Client: What is the target?

Consultant: It is a CHC2 zinc finger from Nitrosomonadaceae, possibly one domain of a larger protein. The binder is a nanobody.

Client: These are the sequences, each numbered sequentially, without an antibody numbering scheme.

Target: MNATMRLLQDIKAYLSPRDFYRIELPTMASPRGDDWVNGGLCPFHADRHPGSYYVNLKTGAFCCFSCDANGGDIVSFLQLRDGLSFREALRKLADEWGV

Starting nanobody: QVQLQESGGGLVQAGGSLRLSCAASGITIRGELLAWYRQTPGKQRERIAIIAFDGNTKYVDSVKGRFTISRDDAKNTMYLQMNSLIPEDTAVYYCNLRRYTYRGLEEFWGRGTQVTVSS

Co-folded model of the target and the binder:
């Protein structure tokens, strides 16, 4: 297992998608559901009408069924939102979240 | 093996109603994104209704107010109630399930059911 994969494992062990999305999605309402919840306004298109953007608070997956942005975890979210490589996204998570 | 099976299609007079069902096997629909699409010959398949993970729904304008998508996670079945049908609603109707995993999007389709609306 190389250092990059070890960092990914550490991030997923210590940083919950729920905590991550509560901070990173300011228009997301307090979640009432289990896994998938409404994520508020989609950060990937000029969204005027909430209701199409969802995040999974257990896995970190996300999707917008209006603009088709999607990904499988919070690393993928940062890659897409910030235009980062996989390694850059891991570095950002580690730096900003103290991992 | 994941299978989606539509039923409830058929011939109906304009102004009439139909209820389509989509029964899933080999997968649990709870927690998945579900949609109905329709297709007329020579045209691309059009998504007409979505029901999200929490039950929130969205519709294209041409069916809004006439069609209602719903899900019964306990019966592992999705429905489309179609009211006030018009000949332009004639199409093959498909159910669709999207599962978003860490490895990517998995998408599953039914075989389709014909709906024909006579004038």
């Amino acid at each position: 297992m190389n250092a990059t994969m070890r960092l990914l494992q550490d991030i997923k062990a210590y940083l919950s998608p729920r905590d991550f999305y509560r901070i990173e999605l300011p228009t997301m309402a307090s979640p009432r559901g289990d896994d998938w919840v409404n994520g508020g306004l989609c950060p990937f298109h000029a969204d005027r009408h909430p209701g199409s953007y969802y995040v999974n608070l257990k896995t970190g997956a996300f999707c917008c069924f209006s603009c088709d942005a999607n990904g499988g975890d919070i690393v993928s979210f940062l890659q897409l939102r910030d235009g980062l490589s996989f390694r850059e996204a891991l570095r950002k998570l580690a730096d900003e979240w103290g991992v | 093996q994941v299978q989606l099976q539509e039923s409830g299609g058929g011939l109906v007079q304009a102004g009439g109603s139909l209820r389509l069902s989509c029964a899933a096997s080999g997968i649990t629909i709870r927690g998945e994104l579900l949609a109905w699409y329709r297709q007329t010959p020579g045209k691309q398949r059009e998504r007409i209704a979505i029901i999200a993970f929490d039950g929130n729904t969205k519709y294209v304008d041409s069916v809004k107010g006439r069609f209602t998508i719903s899900r019964d996670d306990a019966k592992n079945t999705m429905y489309l109630q179609m009211n006030s049908l018009i000949p332009e609603d004639t199409a093959v109707y498909y159910c669709n399930l999207r599962r978003y995993t860490y490895r990517g999007l998995e998408e599953f389709w039914g075989r389709g059911t014909q709906v024909t609306v006579s004038s």

Where does the nanobody sit?

Consultant: On target strands carrying Trp36, Tyr54, Cys63, Asp68 and Asn70, and loops carrying Gly51, Phe65 and Gly72. Every structure and outcome here comes from computation, with no affinity measured. Each variant is compared with the reference, the best design so far.

Client: What happens with arginine in place of Asn56, aspartate in place of Lys58 and isoleucine in place of Tyr100 in the nanobody?

Consultant: Predicted binding is about the same, so the reference stays. Position 56 trades hydrogen bonds to the target's Gly51 backbone and Tyr54 for a like-charge approach to its Arg32. Position 58 moves from target Phe65 to Gly51, while Ile100 keeps target Trp36 and Cys63 and exchanges Asn70 for Ala61 and Gly71. The pose shifts, and new packing by the nanobody's Leu33 may offset the losses.

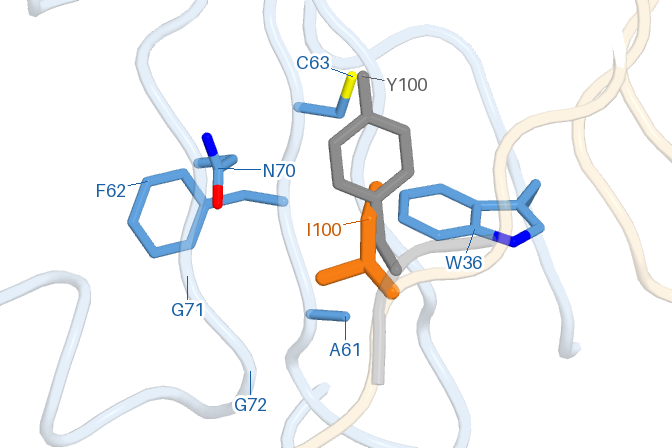
Isoleucine in place of Tyr100 near target Trp36, Ala61, Cys63 and Gly71, with the old side chain gray, the new one orange and target residues blue. Dashes in these pictures mark polar contacts in a single prediction; the description keeps to bonds found in a majority of the models.

Client: How about valine in place of Ile50 and glutamate in place of Asp54, both in CDR2?

Consultant: Predicted binding is far weaker, and no reliable pose emerges. In the reference, Ile50 rests on the target's Phe65, and Asp54 hydrogen-bonds to and packs against its Tyr54. Valine is shorter and glutamate longer, so either could upset a close fit.

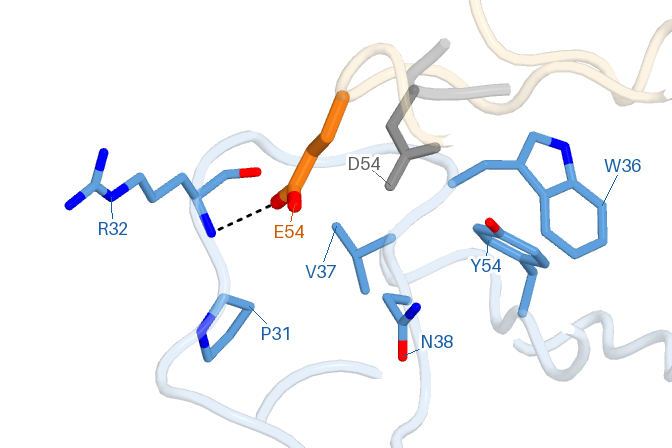
Glutamate in place of Asp54, with target Arg32, Trp36, Asn38 and Tyr54.

Client: And methionine in place of Leu33, arginine in place of Asp54 and threonine in place of Tyr102?

Consultant: This variant is predicted to bind much more weakly and cannot be placed with confidence. Leu33, in CDR1, normally packs on target Phe65, while Tyr102, in CDR3, only grazes Gly72. A long, positive arginine seems a poor substitute for the aspartate that bonds to target Tyr54, though its effect is not isolated.

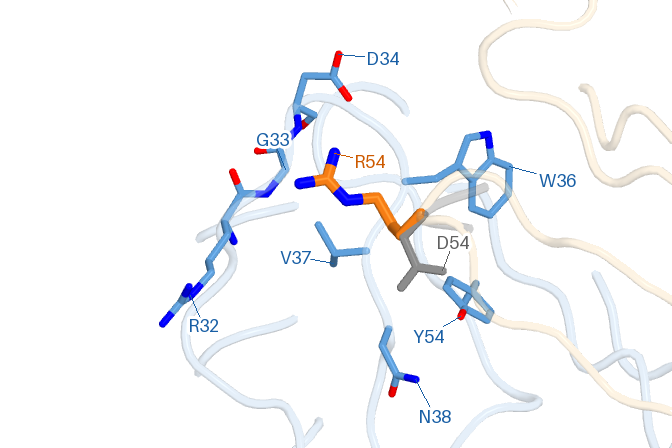
Arginine in place of Asp54, laid onto the reference pose near target Arg32, Asp34, Trp36 and Tyr54.

Client: What about tyrosine in place of both Ala52 and Phe53?

Consultant: Predicted binding weakens sharply, leaving no trustworthy pose. Ala52 fits against the target's Tyr54 and Phe65, and Phe53 against its Trp36, Tyr54 and Cys63. A ring may not fit where a methyl group sat, and the added hydroxyl at 53 may be unwelcome too.

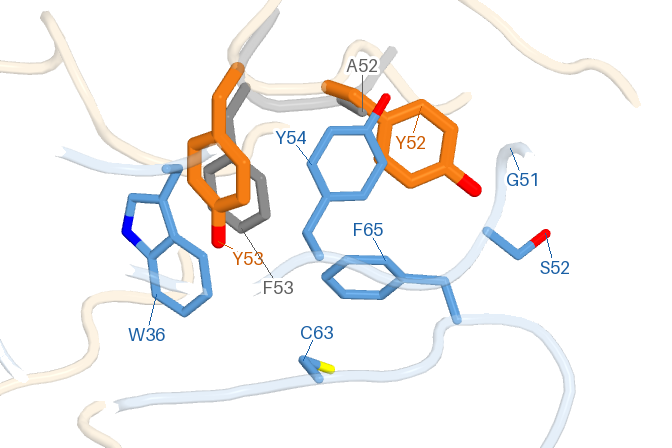
Tyrosines in place of Ala52 and Phe53, with target Trp36, Tyr54, Cys63 and Phe65.

Client: Suppose we have phenylalanine in place of Ile50 and tryptophan in place of Asp54.

Consultant: The prediction is far weaker binding, with the pose unresolved. Both mutations add bulk where the nanobody already meets the target, at Phe65 and Tyr54, and the second removes a hydrogen-bonding carboxylate. Crowding is a plausible cause.

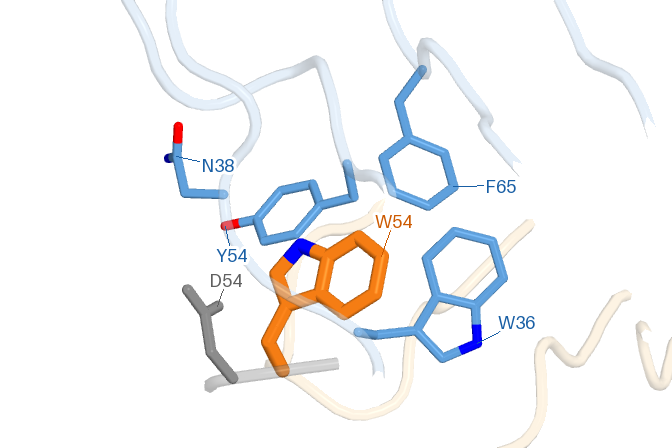
Tryptophan in place of Asp54, with target Trp36, Asn38, Tyr54 and Phe65.

Client: What comes of aspartate in place of Gly31, tryptophan in place of Phe53 and phenylalanine in place of Tyr100?

Consultant: Predicted binding is stronger, and this becomes the reference. Trp53 keeps the packing on target Trp36, Tyr54 and Cys63, and Phe100 keeps that on Trp36, Cys63 and Asn70. Gly31 only brushed target Trp36, whereas Asp31 lies near the like charge of target Asp35. The broader ring at 53 or the less polar one at 100 may suit this aromatic surface, but this variant cannot separate them.

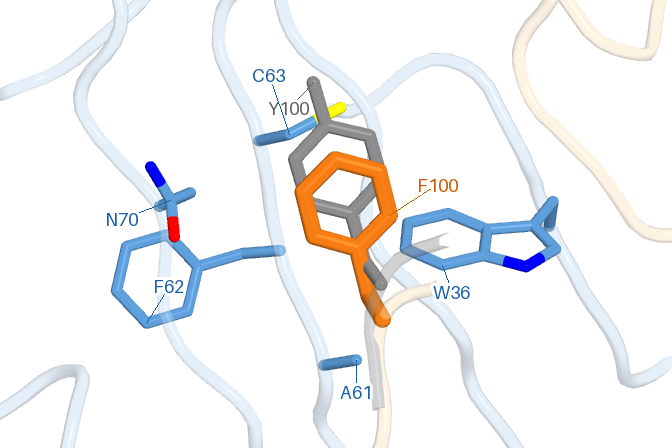
Phenylalanine in place of Tyr100, with target Trp36, Cys63 and Asn70.

Client: And threonine in place of Tyr102 by itself?

Consultant: Predicted binding hardly changes, so the mutation is not kept. Tyrosine skims the target's Gly72, and threonine skims its Lys12, Gly72 and Asp73. Such marginal contact suggests that the ring contributes little.

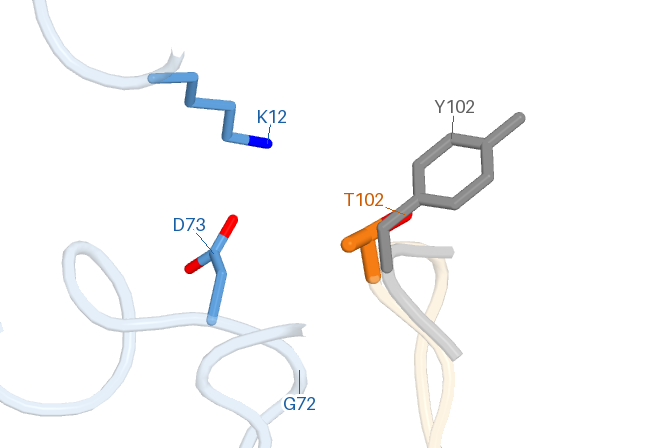
Threonine in place of Tyr102, with target Lys12, Gly72 and Asp73.

Client: How does the design fare with phenylalanine in place of Trp53, isoleucine in place of Phe100 and aspartate in place of Thr101?

Consultant: Its predicted binding is much weaker. Phe53 meets the same target residues as tryptophan, but with a smaller ring. Ile100 holds target Trp36 and Cys63 but loses Asn70, and position 101 still just reaches Gly72. Reduced aromatic packing could be responsible, as could the new charge.

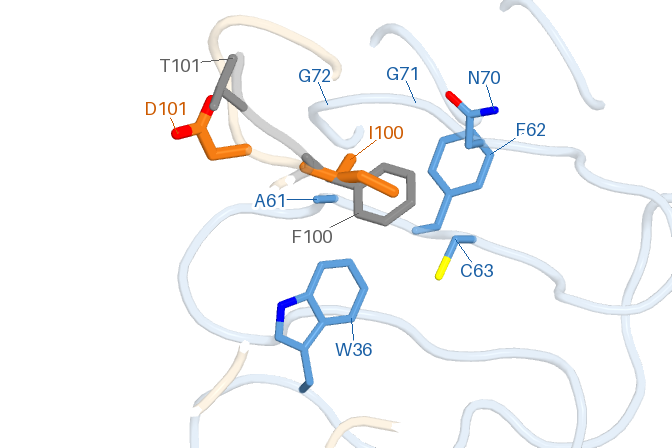
Isoleucine in place of Phe100 and aspartate in place of Thr101, with target Trp36, Cys63, Asn70 and Gly72.

Client: What about aspartate in place of Thr101 with threonine in place of Tyr102?

Consultant: Binding is predicted to be weaker. Both positions keep their faint contact with target Gly72, and the nanobody's Lys58 gains packing on target Gly51, so the contacts do not explain it. Since Thr102 alone makes little difference, suspicion falls on Asp101.

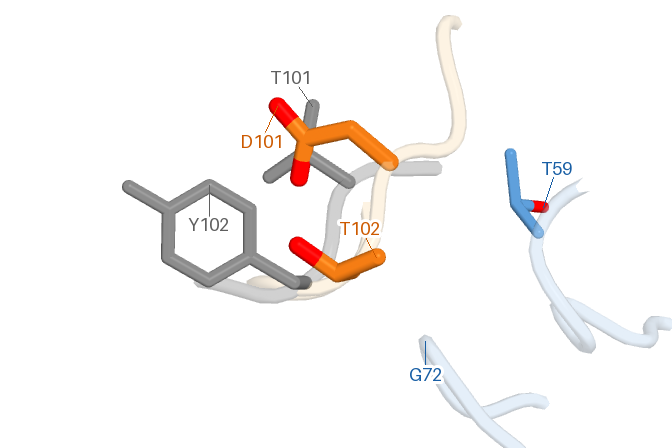
Aspartate in place of Thr101 and threonine in place of Tyr102, with target Thr59 and Gly72.

Client: And phenylalanine in place of Glu32, in CDR1?

Consultant: Predicted binding strengthens, making this the new reference. Neither side chain touches the target consistently, but the neighboring Asp31 loses its like-charge approach to target Asp35. The benefit may be indirect, through a repositioned loop or less negative charge near that aspartate.

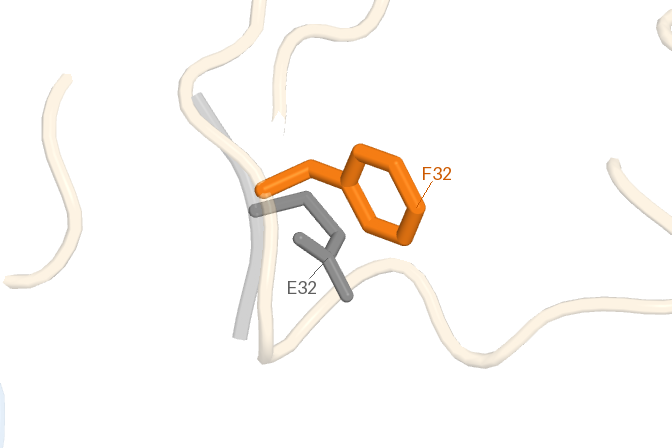
Phenylalanine in place of Glu32, with no target residue close enough to draw.

Client: What follows from leucine in place of Trp53, tyrosine in place of Asp54 and asparagine in place of Tyr102?

Consultant: Far weaker predicted binding, and no dependable pose. The variant gives up both the ring that covers target Trp36, Tyr54 and Cys63 and the carboxylate that bonds to target Tyr54. Those losses probably matter more than the change at 102, which has only glancing contact with target Gly72 and Asp73.

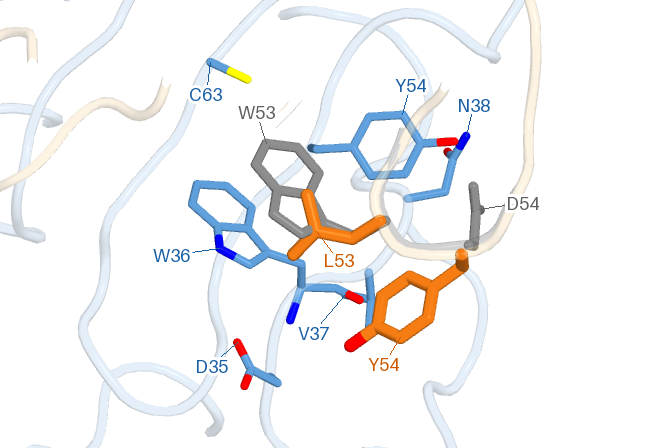
Leucine in place of Trp53 and tyrosine in place of Asp54, laid onto the reference pose near target Trp36, Tyr54 and Cys63.

Client: How about leucine in place of Arg30, phenylalanine in place of Ala52 and valine in place of Trp53?

Consultant: Binding is expected to be much weaker, and the pose is uncertain. Leucine cannot form Arg30's salt bridge with target Asp35. Phenylalanine may crowd target Tyr54, which Ala52 touches, while valine offers little of tryptophan's flat packing surface. Any of these could contribute.

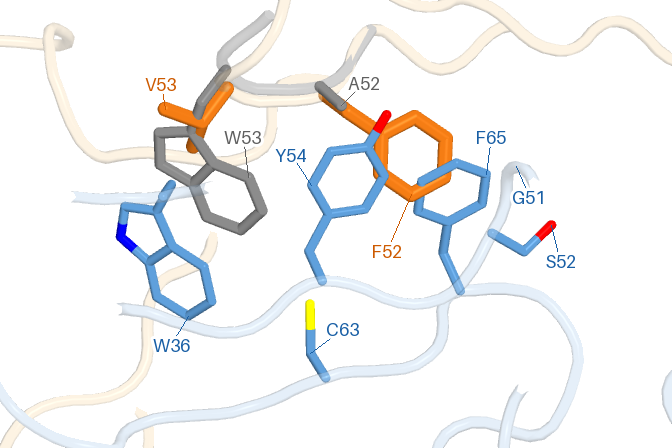
Phenylalanine in place of Ala52 and valine in place of Trp53, laid onto the reference pose near target Trp36, Tyr54, Cys63 and Phe65.

Client: And phenylalanine in place of Trp53 alone?

Consultant: Predicted binding becomes far weaker. Phenylalanine still reaches the target's Trp36, Tyr54 and Cys63, and the nanobody's Asp31 again approaches target Asp35. This single mutation shows that tryptophan matters here, presumably because its larger ring covers the same partners more fully.

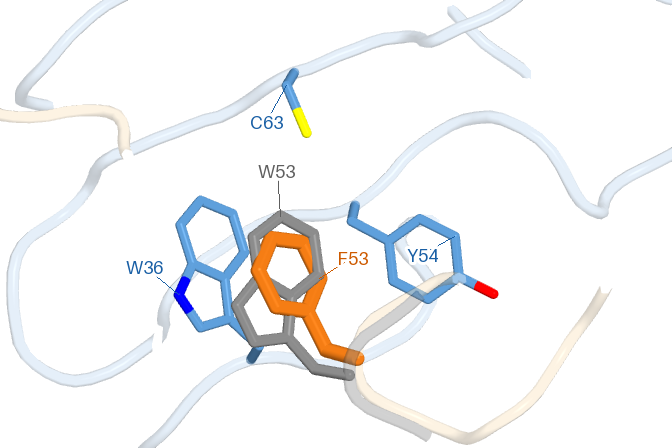
Phenylalanine in place of Trp53, with target Trp36, Tyr54 and Cys63.

Client: What about aspartate in place of Lys58 and glutamate in place of Leu105?

Consultant: The variant has stronger predicted binding and takes over as the reference. Position 58 goes from packing on target Phe65 to brushing it, and position 105, in CDR3, stays at the fringe of target Asn70. Trp53 loses target Cys63, but the nanobody's Arg98 regains a salt bridge with target Asp68, present at the start and since lapsed. That pairing may explain the gain, though neither mutation can be credited alone.

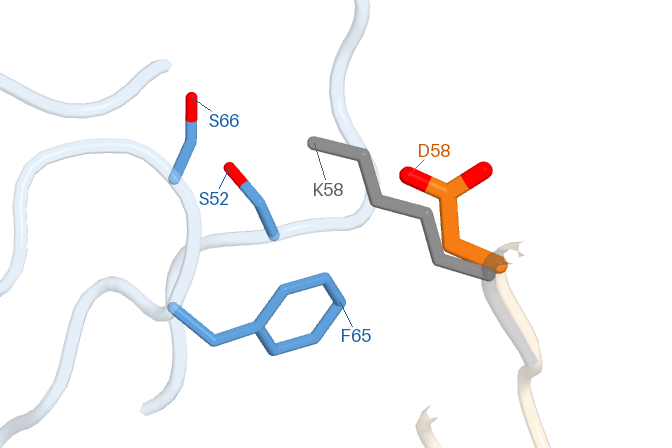
Aspartate in place of Lys58, with target Ser52, Phe65 and Ser66.

Client: Suppose we have isoleucine in place of Leu33 and leucine in place of Phe100.

Consultant: Predicted binding is much weaker, without a convincing pose. Leu33 lies against target Phe65, and Phe100 against Trp36, Cys63 and Asn70. Both replacements are hydrophobic, so shape may be the issue: isoleucine branches closer to the backbone, and leucine lacks a flat ring.

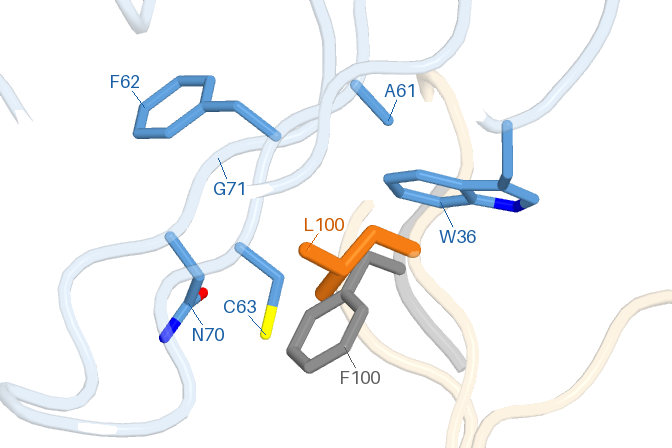
Leucine in place of Phe100, with target Trp36, Cys63 and Asn70.

Client: And phenylalanine in place of Ala52 with isoleucine in place of Arg98?

Consultant: The predictions give far weaker binding and no settled pose. Isoleucine cannot pair with target Asp68 as arginine does, and phenylalanine puts a ring into alanine's spot against target Tyr54. Crowding would fit the other variants with rings at 52, although all carry further mutations.

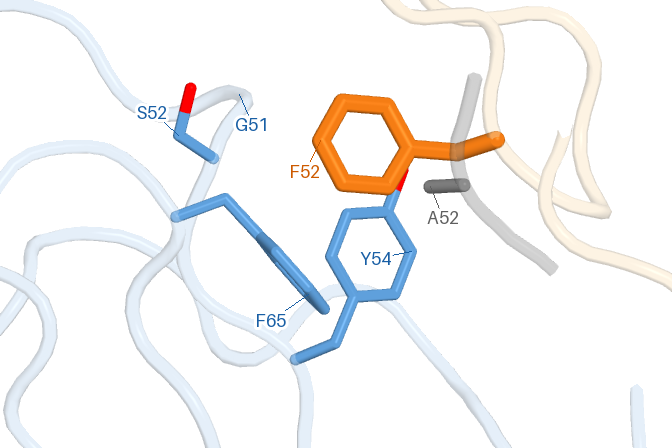
Phenylalanine in place of Ala52, with target Gly51, Ser52, Tyr54 and Phe65.

Client: What about valine in place of Asp58, serine in place of Thr101 and tryptophan in place of Tyr102?

Consultant: Predicted binding is essentially unchanged, and the reference stands. Valine packs on target Phe65, which aspartate only brushes, while Ser101 and Trp102 skim target Gly72. These positions seem tolerant, and the extra packing brings no net benefit.

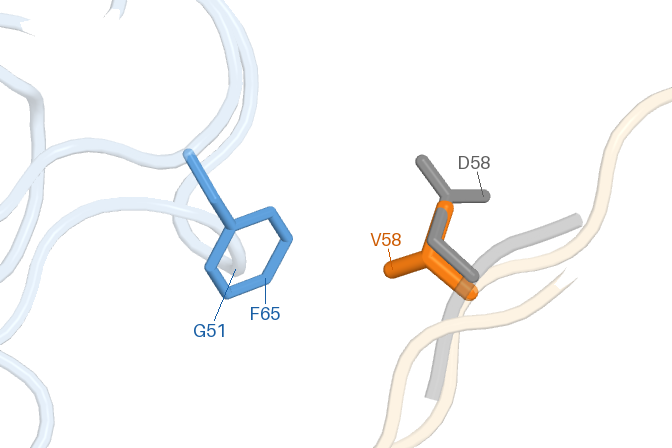
Valine in place of Asp58, with target Gly51 and Phe65.

Client: How about serine in place of Phe100 and leucine in place of Glu105?

Consultant: Predicted binding weakens greatly. Serine hydrogen-bonds to the backbone of target Phe62 but gives up the packing on Trp36, Cys63 and Asn70. Position 105 loses its light touch on target Asn70, while Trp53 recovers target Cys63. The missing ring is the likelier cause, since earlier references also carry Leu105.

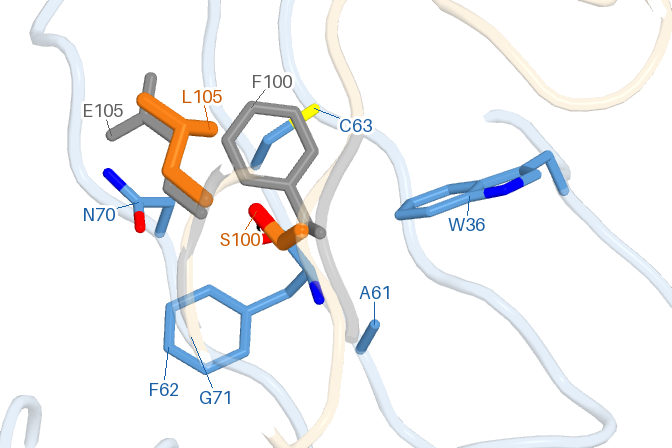
Serine in place of Phe100 and leucine in place of Glu105, with target Trp36, Phe62, Cys63 and Asn70.

Client: And leucine in place of Ile50, asparagine in place of Arg98 and tyrosine in place of Phe100?

Consultant: This variant is predicted to bind more weakly. Leu50 still packs on target Phe65, and Tyr100 keeps phenylalanine's partners. Trp53 and Asp58 even gain packing, on target Cys63 and Phe65 respectively. But short, neutral Asn98 has no lasting contact, so the lost salt bridge with target Asp68 is the most evident suspect.

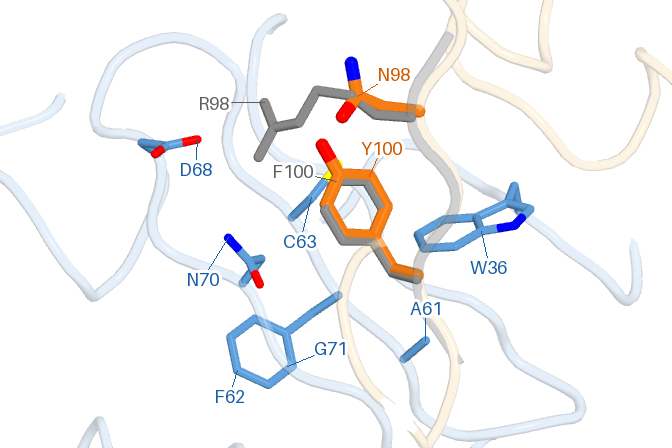
Tyrosine in place of Phe100 and asparagine in place of Arg98, with target Trp36, Cys63, Asp68 and Asn70.

Client: Which design comes out best overall?

Consultant: The reference carrying Asp31, Phe32, Trp53, Asp58, Phe100 and Glu105. Its predicted binding is far stronger than the starting nanobody's, and its interface is modelled with confidence.

Final nanobody: QVQLQESGGGLVQAGGSLRLSCAASGITIRDFLLAWYRQTPGKQRERIAIIAWDGNTDYVDSVKGRFTISRDDAKNTMYLQMNSLIPEDTAVYYCNLRRFTYRGEEEFWGRGTQVTVSS

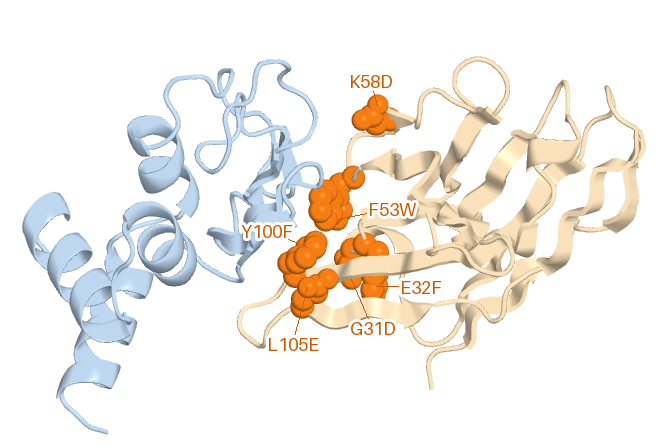
The final complex, with the target pale blue, the nanobody pale orange and side chains that differ from the start as orange spheres.

Client: So what does this target want from a binder?

Consultant: The predictions favor aromatic packing around the target's Trp36: tryptophan at nanobody position 53, which also meets target Tyr54, and phenylalanine at 100, which also meets Cys63 and Asn70. They favor keeping a small Ala52 against target Tyr54, with Asp54 and Asn56 hydrogen-bonding to it and Asn56 also reaching the Gly51 backbone. The nanobody's Leu33 and Ile50 supply aliphatic packing on target Phe65, whose backbone bonds to framework Arg47, and Arg98 supplies a positive partner for target Asp68.

Away from these contacts, phenylalanine is preferred to glutamate at nanobody position 32, while 58 and 102 appear permissive. The predictions argue most directly against shrinking Trp53. On evidence from combined mutations, they also discourage rings at 52, longer or bulkier residues at 54, a neutral residue at 98, serine at 100 and aspartate at 101.